# Fitting an antibody Fv to Ribonuclease Y

This site on bacterial Ribonuclease Y mixes charged side chains, hydrophobic patches and exposed backbone across helices and loops. A binder must cover the greasy parts without burying polar groups unpaired.

Target sequence: MKRLTNLENIANSFSGVERSYAISAGREIRIFVHPEKIDDLRAFQLAKEMARKIESELKYPGEIKVNVIRETRAVEYAK

Starting Fv: VH: EVQLQQSGAEVVRSGASVKLSCTASGFSLDVIERHWVKQRPEKGLEWIGWIRPGTRPYYVPKFQGKATMTADTSSNTAYLQLSSLTSEDTAVYYCNAADIGVAFGMVYWGQGTLVTVSA VL: DIVMTQSQKFMSTSVGDRVSITCKASQNVVDFMAWYQQKPGQSPKLMIYSMTNKKTGVPDRFTGSGSGTDFTLTISNMQSEDLADYFCQQILASPFTFGAGTKLELK

This is the structural model for those sequences.
Amino acid sequence: MKRLTNLENIANSFSGVERSYAISAGREIRIFVHPEKIDDLRAFQLAKEMARKIESELKYPGEIKVNVIRETRAVEYAK
Amino acid sequence: EVQLQQSGAEVVRSGASVKLSCTASGFSLDVIERHWVKQRPEKGLEWIGWIRPGTRPYYVPKFQGKATMTADTSSNTAYLQLSSLTSEDTAVYYCNAADIGVAFGMVYWGQGTLVTVSA
Amino acid sequence: DIVMTQSQKFMSTSVGDRVSITCKASQNVVDFMAWYQQKPGQSPKLMIYSMTNKKTGVPDRFTGSGSGTDFTLTISNMQSEDLADYFCQQILASPFTFGAGTKLELK
């Protein structure tokens, strides 16, 4: 609980982050970014800087996967 | 166009509290977060923190306990409360916001609210 | 916290000059930074966002450049209305810190 919240707080500290979810008992953090603000190159660079911040601020066994996701959805309704 | 309208100047006693407001008009659905900035003439711009939908407000450590941010979505108004005022709190306070369509820049700034703390 | 350093607090200049204002980040902020202009009694005004993009309405004589830690705002052919305070801000991660500012003054 506290570890997952700490991961999500770090991810949410970054500009362009829409939402984040800590999963796999905190061994992965999924970060959804605003696709209009974060292009593919920025997404790669953001993942690097997030990983660096996680490494510097948290203590954890093993490794943590930082997964930055750009998502665009199209929704329509069948009548 | 979005405009950020801040509450008027305040003169308050040392030790008191003050609550500042920042109302968006001409609202754009692309404006999703509010930031607060303190400016004293000799100290430049100090970022205090931000409030976003779905997350807790963030405060720079020196403003934790000093500043409290809240928002009223029905009136599109953000608030900054400053407590236990001292002469160091005398400043102009700005609210600002980014536009989701403008990456990495604070597009919208309120006109600023002067807070003067008297002894 | 990411520190943004503007090493020159004051710059003396003349109308028509090329002026370069610098800002250095204490760590890589990619292009996640902006430049603001502030005149006395006014709110800051966004000039450059994302390191190089001019905000609509900003004169062509303003350009932003740099790399991950070193950023420059350049004013070619400086005009009297450009006399102001200029601030950089990193917008990579909160706290979204500002530089201390650079004031342009006439010689």

Every structure and binding effect described here was computed, not measured in a laboratory. HC and LC mark heavy- and light-chain residues, numbered sequentially along each chain; unprefixed residues belong to the target. Each trial was built on and compared with the best design so far, called the reference.

## Trial 1: HC I100→P, HC F104→G

Consider HC I100→P with HC F104→G, which worsened predicted binding. In CDR-H3, HC I100 had rested against K37, and HC F104 against S15, I38 and R42. The variant could not be placed reliably. Losing the aromatic ring and altering the loop's flexibility were both plausible causes.

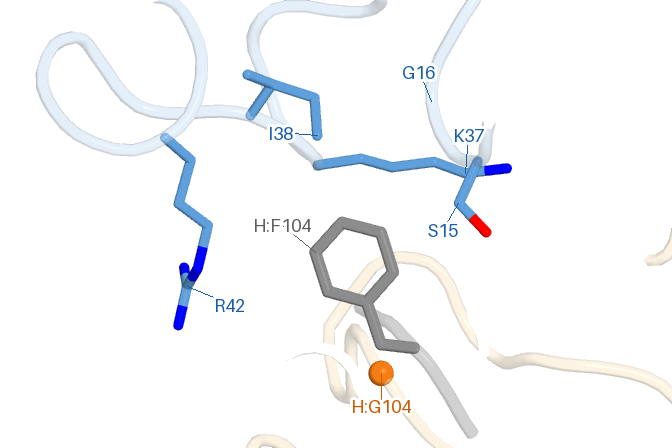
HC F104→G near S15, I38 and R42, with the old side chain gray, the new one orange and target residues blue. Here and below, any dashes link polar atoms that lie close in one sampled model; the discussion ignores those that don't recur across predictions.

## Trial 2: LC D31→S, LC F32→L

The consequence of LC D31→S with LC F32→L was a large loss in predicted binding. In CDR-L1, LC D31 had formed a salt bridge with R42, while LC F32 lay against I38, R42 and L46. No dependable pose remained, perhaps because R42 lost both its countercharge and a flat neighboring ring.

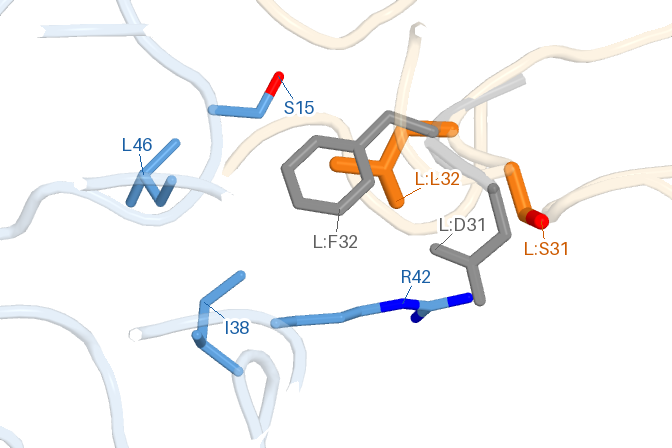
LC D31→S and LC F32→L near I38, R42 and L46.

## Trial 3: LC F32→Y, LC I91→L

With LC F32→Y and LC I91→L, modelled binding suffered badly, and the pose became uncertain. Tyrosine added a hydroxyl to the ring that had met I38, R42 and L46, where it may have lacked room or a partner. Leucine changed the branching of a CDR-L3 residue whose backbone had hydrogen-bonded to S15.

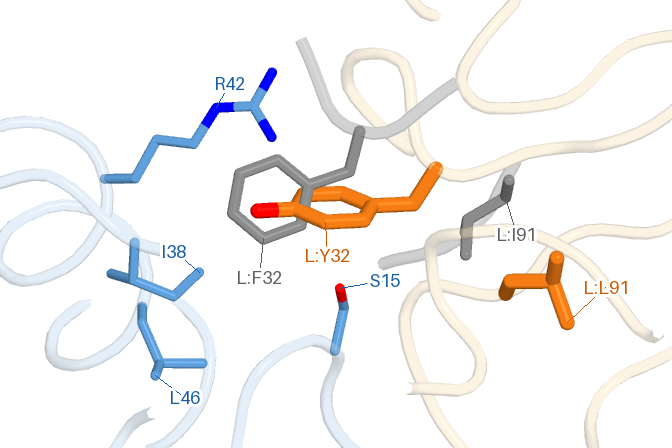
LC F32→Y and LC I91→L near S15, I38, R42 and L46.

## Trial 4: HC F104→P, LC N28→H, LC S94→R

The replacements HC F104→P, LC N28→H and LC S94→R sharply reduced predicted affinity. They removed the ring beside S15, I38 and R42, changed a hydrogen-bond partner of E49, and put a long cation where serine had bonded to the S13 backbone. With no trustworthy pose, the blame could not be divided.

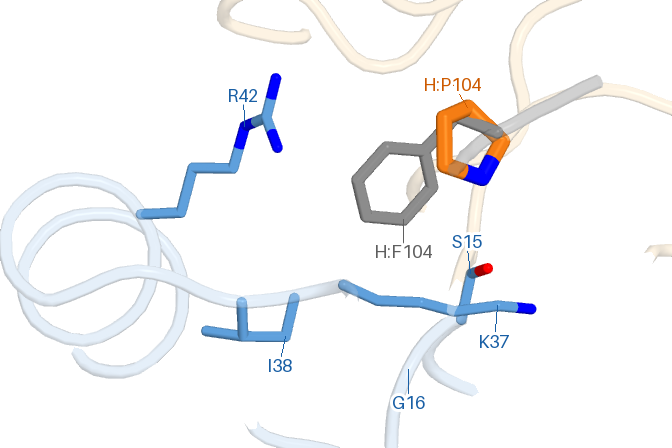
HC F104→P laid onto the earlier design's pose, near S15, I38 and R42.

## Trial 5: LC L92→I, LC S94→P

Against the reference, LC L92→I with LC S94→P was predicted to make a far poorer binder. LC L92 had touched F14 and E49 and paired backbones with S15, while LC S94 paired with S13. The variant found no secure placement. Proline lacks an amide hydrogen and isoleucine branches near the backbone, so either could have disturbed this pairing.

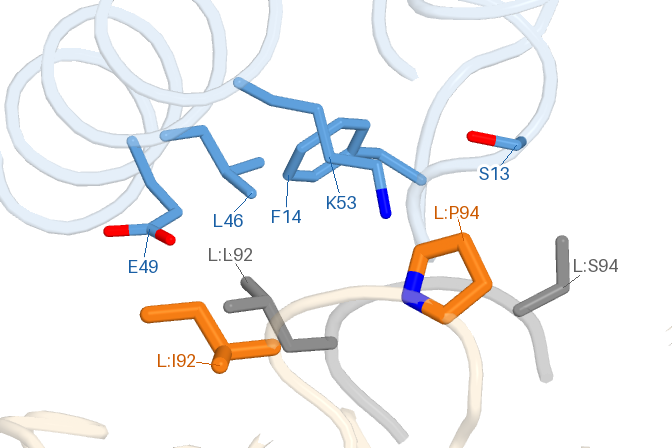
LC L92→I and LC S94→P near S13, F14 and E49.

## Trial 6: LC I91→F, LC L92→M

For LC I91→F with LC L92→M, predicted affinity declined steeply. Both original residues had bonded to S15 through their backbones, and the new complex was too uncertain to read. Both replacements were hydrophobic, suggesting that this stretch also needed a particular shape.

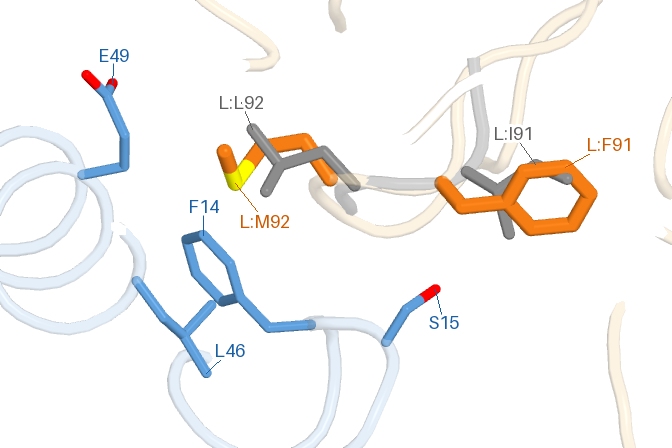
LC I91→F and LC L92→M near F14, S15 and E49.

## Trial 7: HC A103→D, LC V30→L, LC S94→A

Consider HC A103→D, LC V30→L and LC S94→A, which together improved predicted binding. The longer LC L30 kept valine's contact with Q45 and also reached E49. LC A94 gave up a hydrogen bond to S13 but kept the backbone pairing, nestled against that residue and gained a backbone hydrogen bond to K53. HC D103 lost alanine's steady contact with K37.

Elsewhere, HC R52 gained a bond to the V17 backbone, while HC F104 left I38 and LC N28 released E49. Better light-chain packing may have outweighed the losses. All three replacements entered the reference.

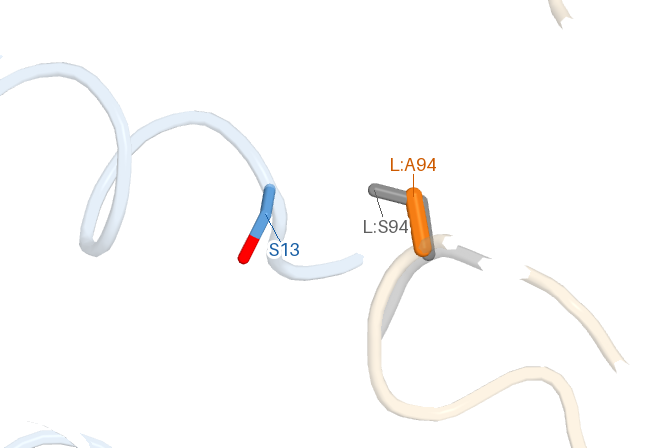
LC S94→A beside S13.

## Trial 8: HC R52→L, HC V102→Q, LC I91→Q

The consequence of HC R52→L, HC V102→Q and LC I91→Q was a large predicted loss, with no reliable pose. HC R52, in CDR-H2, had hydrogen-bonded to the backbones of N12 and V17, which a leucine side chain cannot do. The glutamines added polarity where HC V102 had grazed K37 and LC I91 had bonded to S15.

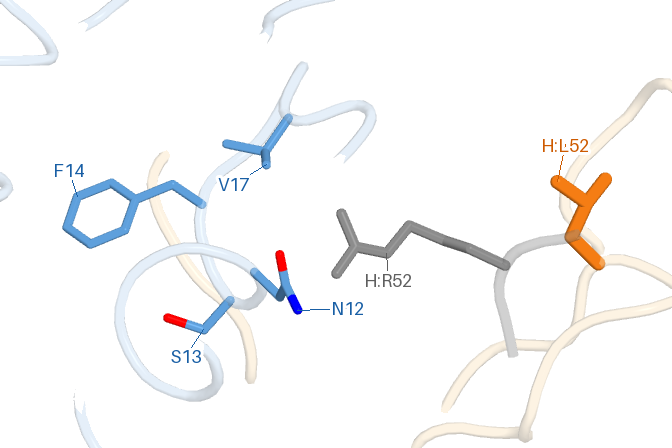
HC R52→L near N12 and V17.

## Trial 9: HC V102→W, LC F96→S

With HC V102→W and LC F96→S, modelled binding suffered severely, and the Fv's placement became doubtful. HC V102 had only brushed K37, and LC F96 had skimmed S13 and S15. Such light contacts did not explain the loss, though tryptophan may have crowded the loop or serine removed internal support.

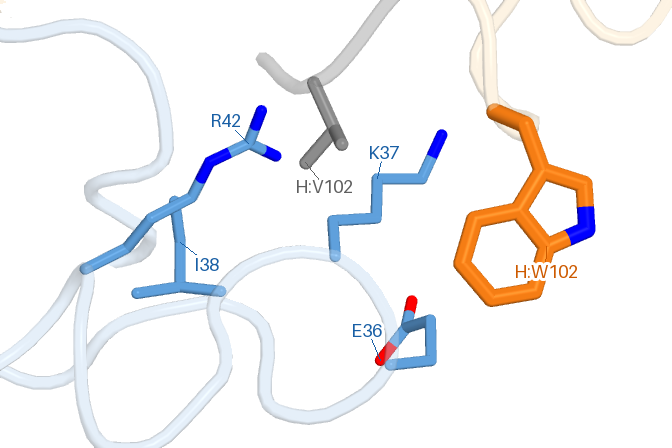
HC V102→W laid onto the earlier design's pose, near E36, K37 and I38.

## Trial 10: HC M106→L, LC A93→V

The replacements HC M106→L and LC A93→V enhanced predicted affinity. LC A93 had touched F14; the larger valine also reached S13 and K53, plausibly filling spare space. HC position 106 made no lasting target contact before or after, though an indirect effect was possible. HC F104 regained I38, and LC A94 lost its bond to K53. Both replacements were carried forward.

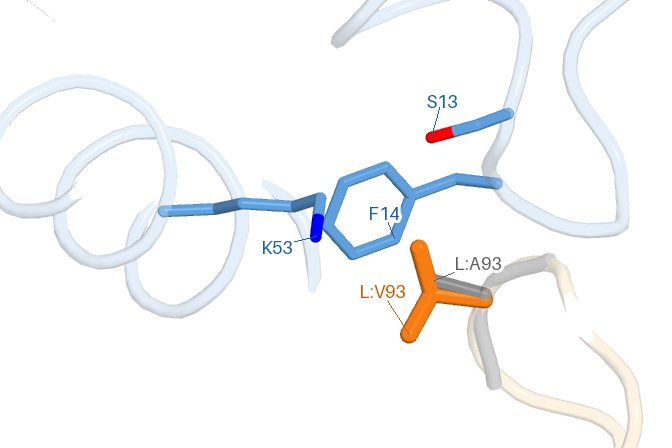
LC A93→V near S13, F14 and K53.

## Trial 11: HC D99→Q, LC L30→I

Against the reference, HC D99→Q with LC L30→I was predicted to leave binding about unchanged. Isoleucine covered Q45 and E49 as leucine had, while HC Q99 lost aspartate's backbone hydrogen bond to K37. That bond seemed dispensable, unless the replacements offset each other. The reference was kept.

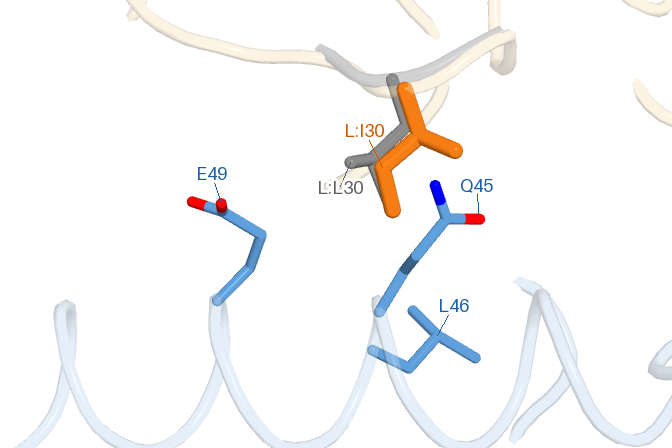
LC L30→I near Q45 and E49.

## Trial 12: LC L30→R, LC L92→I

For LC L30→R with LC L92→I, predicted affinity fell far below the reference. The leucines had covered Q45, E49 and F14, with LC L92 also pairing backbones with S15. Arginine might have complemented E49, but no credible pose emerged. LC L92→I had also featured in trial 5, making it a suspect without isolating it.

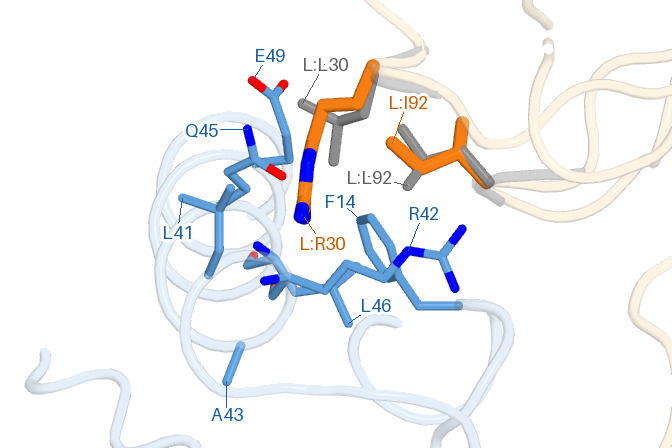
LC L30→R and LC L92→I laid onto the earlier design's pose, near F14, Q45 and E49.

## Trial 13: HC I100→M, LC L30→G

Consider HC I100→M with LC L30→G, which greatly worsened predicted binding. HC I100 had by now settled against H34; methionine instead lay against K37 and bonded to it through the backbone. Glycine lost E49 and scarcely reached Q45. Uncovering that helix face probably cost more than the new contacts returned.

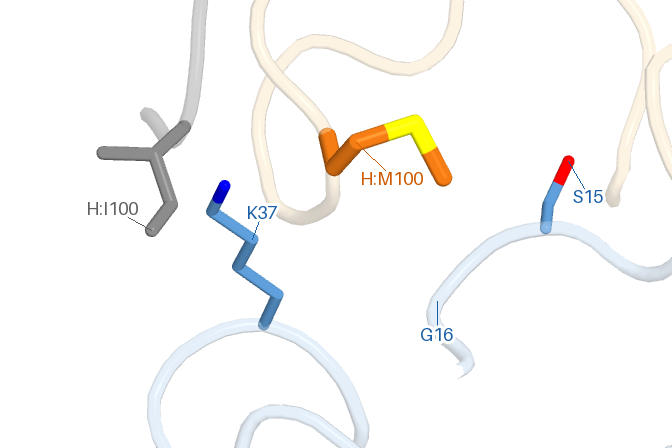
HC I100→M near S15, G16 and K37, with the old binder laid onto the new pose.

## Trial 14: HC R52→H, HC D103→N

The consequence of HC R52→H with HC D103→N was a loss in predicted binding. Histidine held no steady contact where arginine had bonded to the N12 and V17 backbones, probably because it was too short. HC N103 sat more closely against K37 than aspartate had, apparently without compensating.

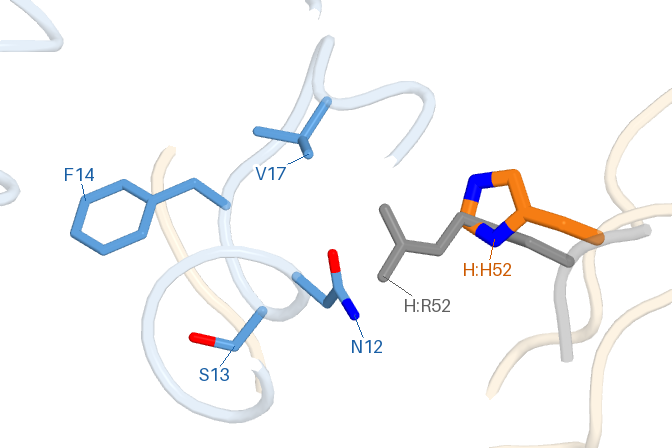
HC R52→H near N12 and V17.

## Trial 15: HC I100→P, HC F104→G, LC I91→L

With HC I100→P, HC F104→G and LC I91→L, modelled binding suffered. Proline traded packing on H34 for a faint touch on K37, and glycine gave up the ring's contacts with S15, G16, K37, I38 and R42. LC L91 kept the backbone bond to S15, pointing toward CDR-H3 here and, tentatively, toward LC F32→Y in trial 3.

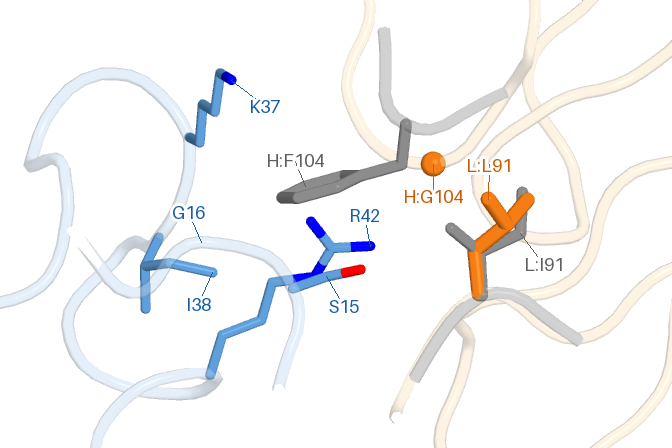
HC F104→G and LC I91→L near S15, K37, I38 and R42.

## Trial 16: HC Y58→I, HC G101→R

The replacements HC Y58→I and HC G101→R enhanced predicted affinity. HC I58 lightly touched N12 and S13, where tyrosine had made no steady contact. HC G101 had only grazed K37, whereas arginine paired backbones with it, so any benefit may have come from loop shape rather than charge. Although HC F104 lost S15 and I38, and LC S50 lost a hydrogen bond to R42, both replacements were kept.

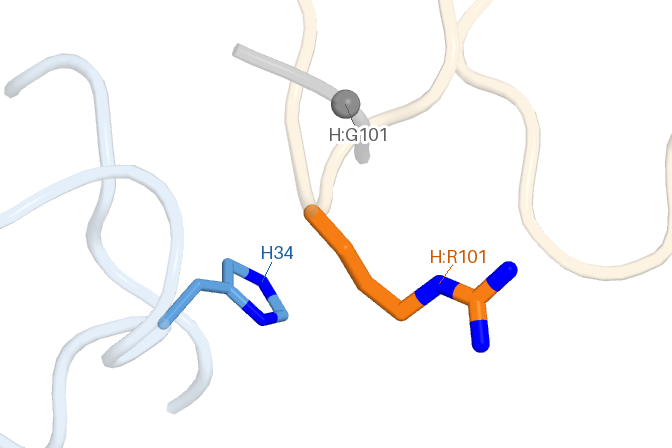
HC G101→R near H34, with the old binder laid onto the new pose.

## What this target wants

The best design came from trial 16, with a confidently modelled interface and far better predicted binding than the start. It carried HC Y58→I, G101→R, A103→D and M106→L, plus LC V30→L, A93→V and S94→A.

Final Fv: VH: EVQLQQSGAEVVRSGASVKLSCTASGFSLDVIERHWVKQRPEKGLEWIGWIRPGTRPIYVPKFQGKATMTADTSSNTAYLQLSSLTSEDTAVYYCNAADIRVDFGLVYWGQGTLVTVSA VL: DIVMTQSQKFMSTSVGDRVSITCKASQNVLDFMAWYQQKPGQSPKLMIYSMTNKKTGVPDRFTGSGSGTDFTLTISNMQSEDLADYFCQQILVAPFTFGAGTKLELK

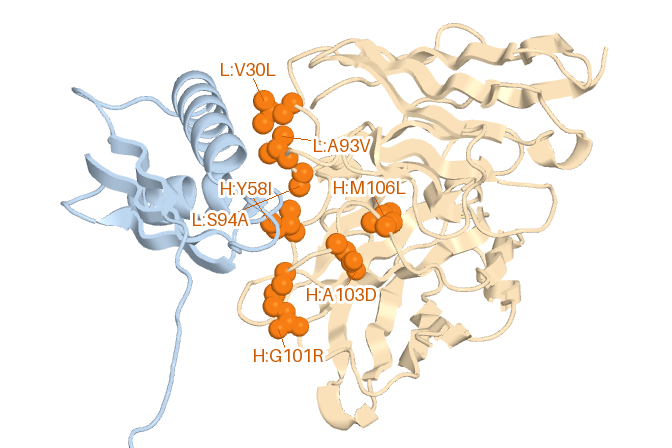
The final complex, with the target pale blue, the binder pale orange and side chains that differ from the start as orange spheres.

Because replacements came in groups, individual preferences remain inferences. The predictions favored a CDR-L3 whose backbone bonded to S13 and S15, with LC I91 and L92 retained, valine at LC 93 against F14 and K53, and a small residue at LC 94. Along the helix, they favored leucine or isoleucine at LC 30 over Q45 and E49, an acid at LC 31 opposite R42, and phenylalanine at LC 32 against I38 and R42.

In the heavy chain, they favored the long hydrogen-bond donor HC R52 near N12, hydrophobic packing by HC I100 on H34, backbone bonds from HC R101 and D103 to K37, and the ring of HC F104 against K37 and R42.

The predictions disfavored combinations that stripped away interface rings, introduced proline into contact loops, shortened HC R52, altered LC L92, or put glycine or arginine at LC 30.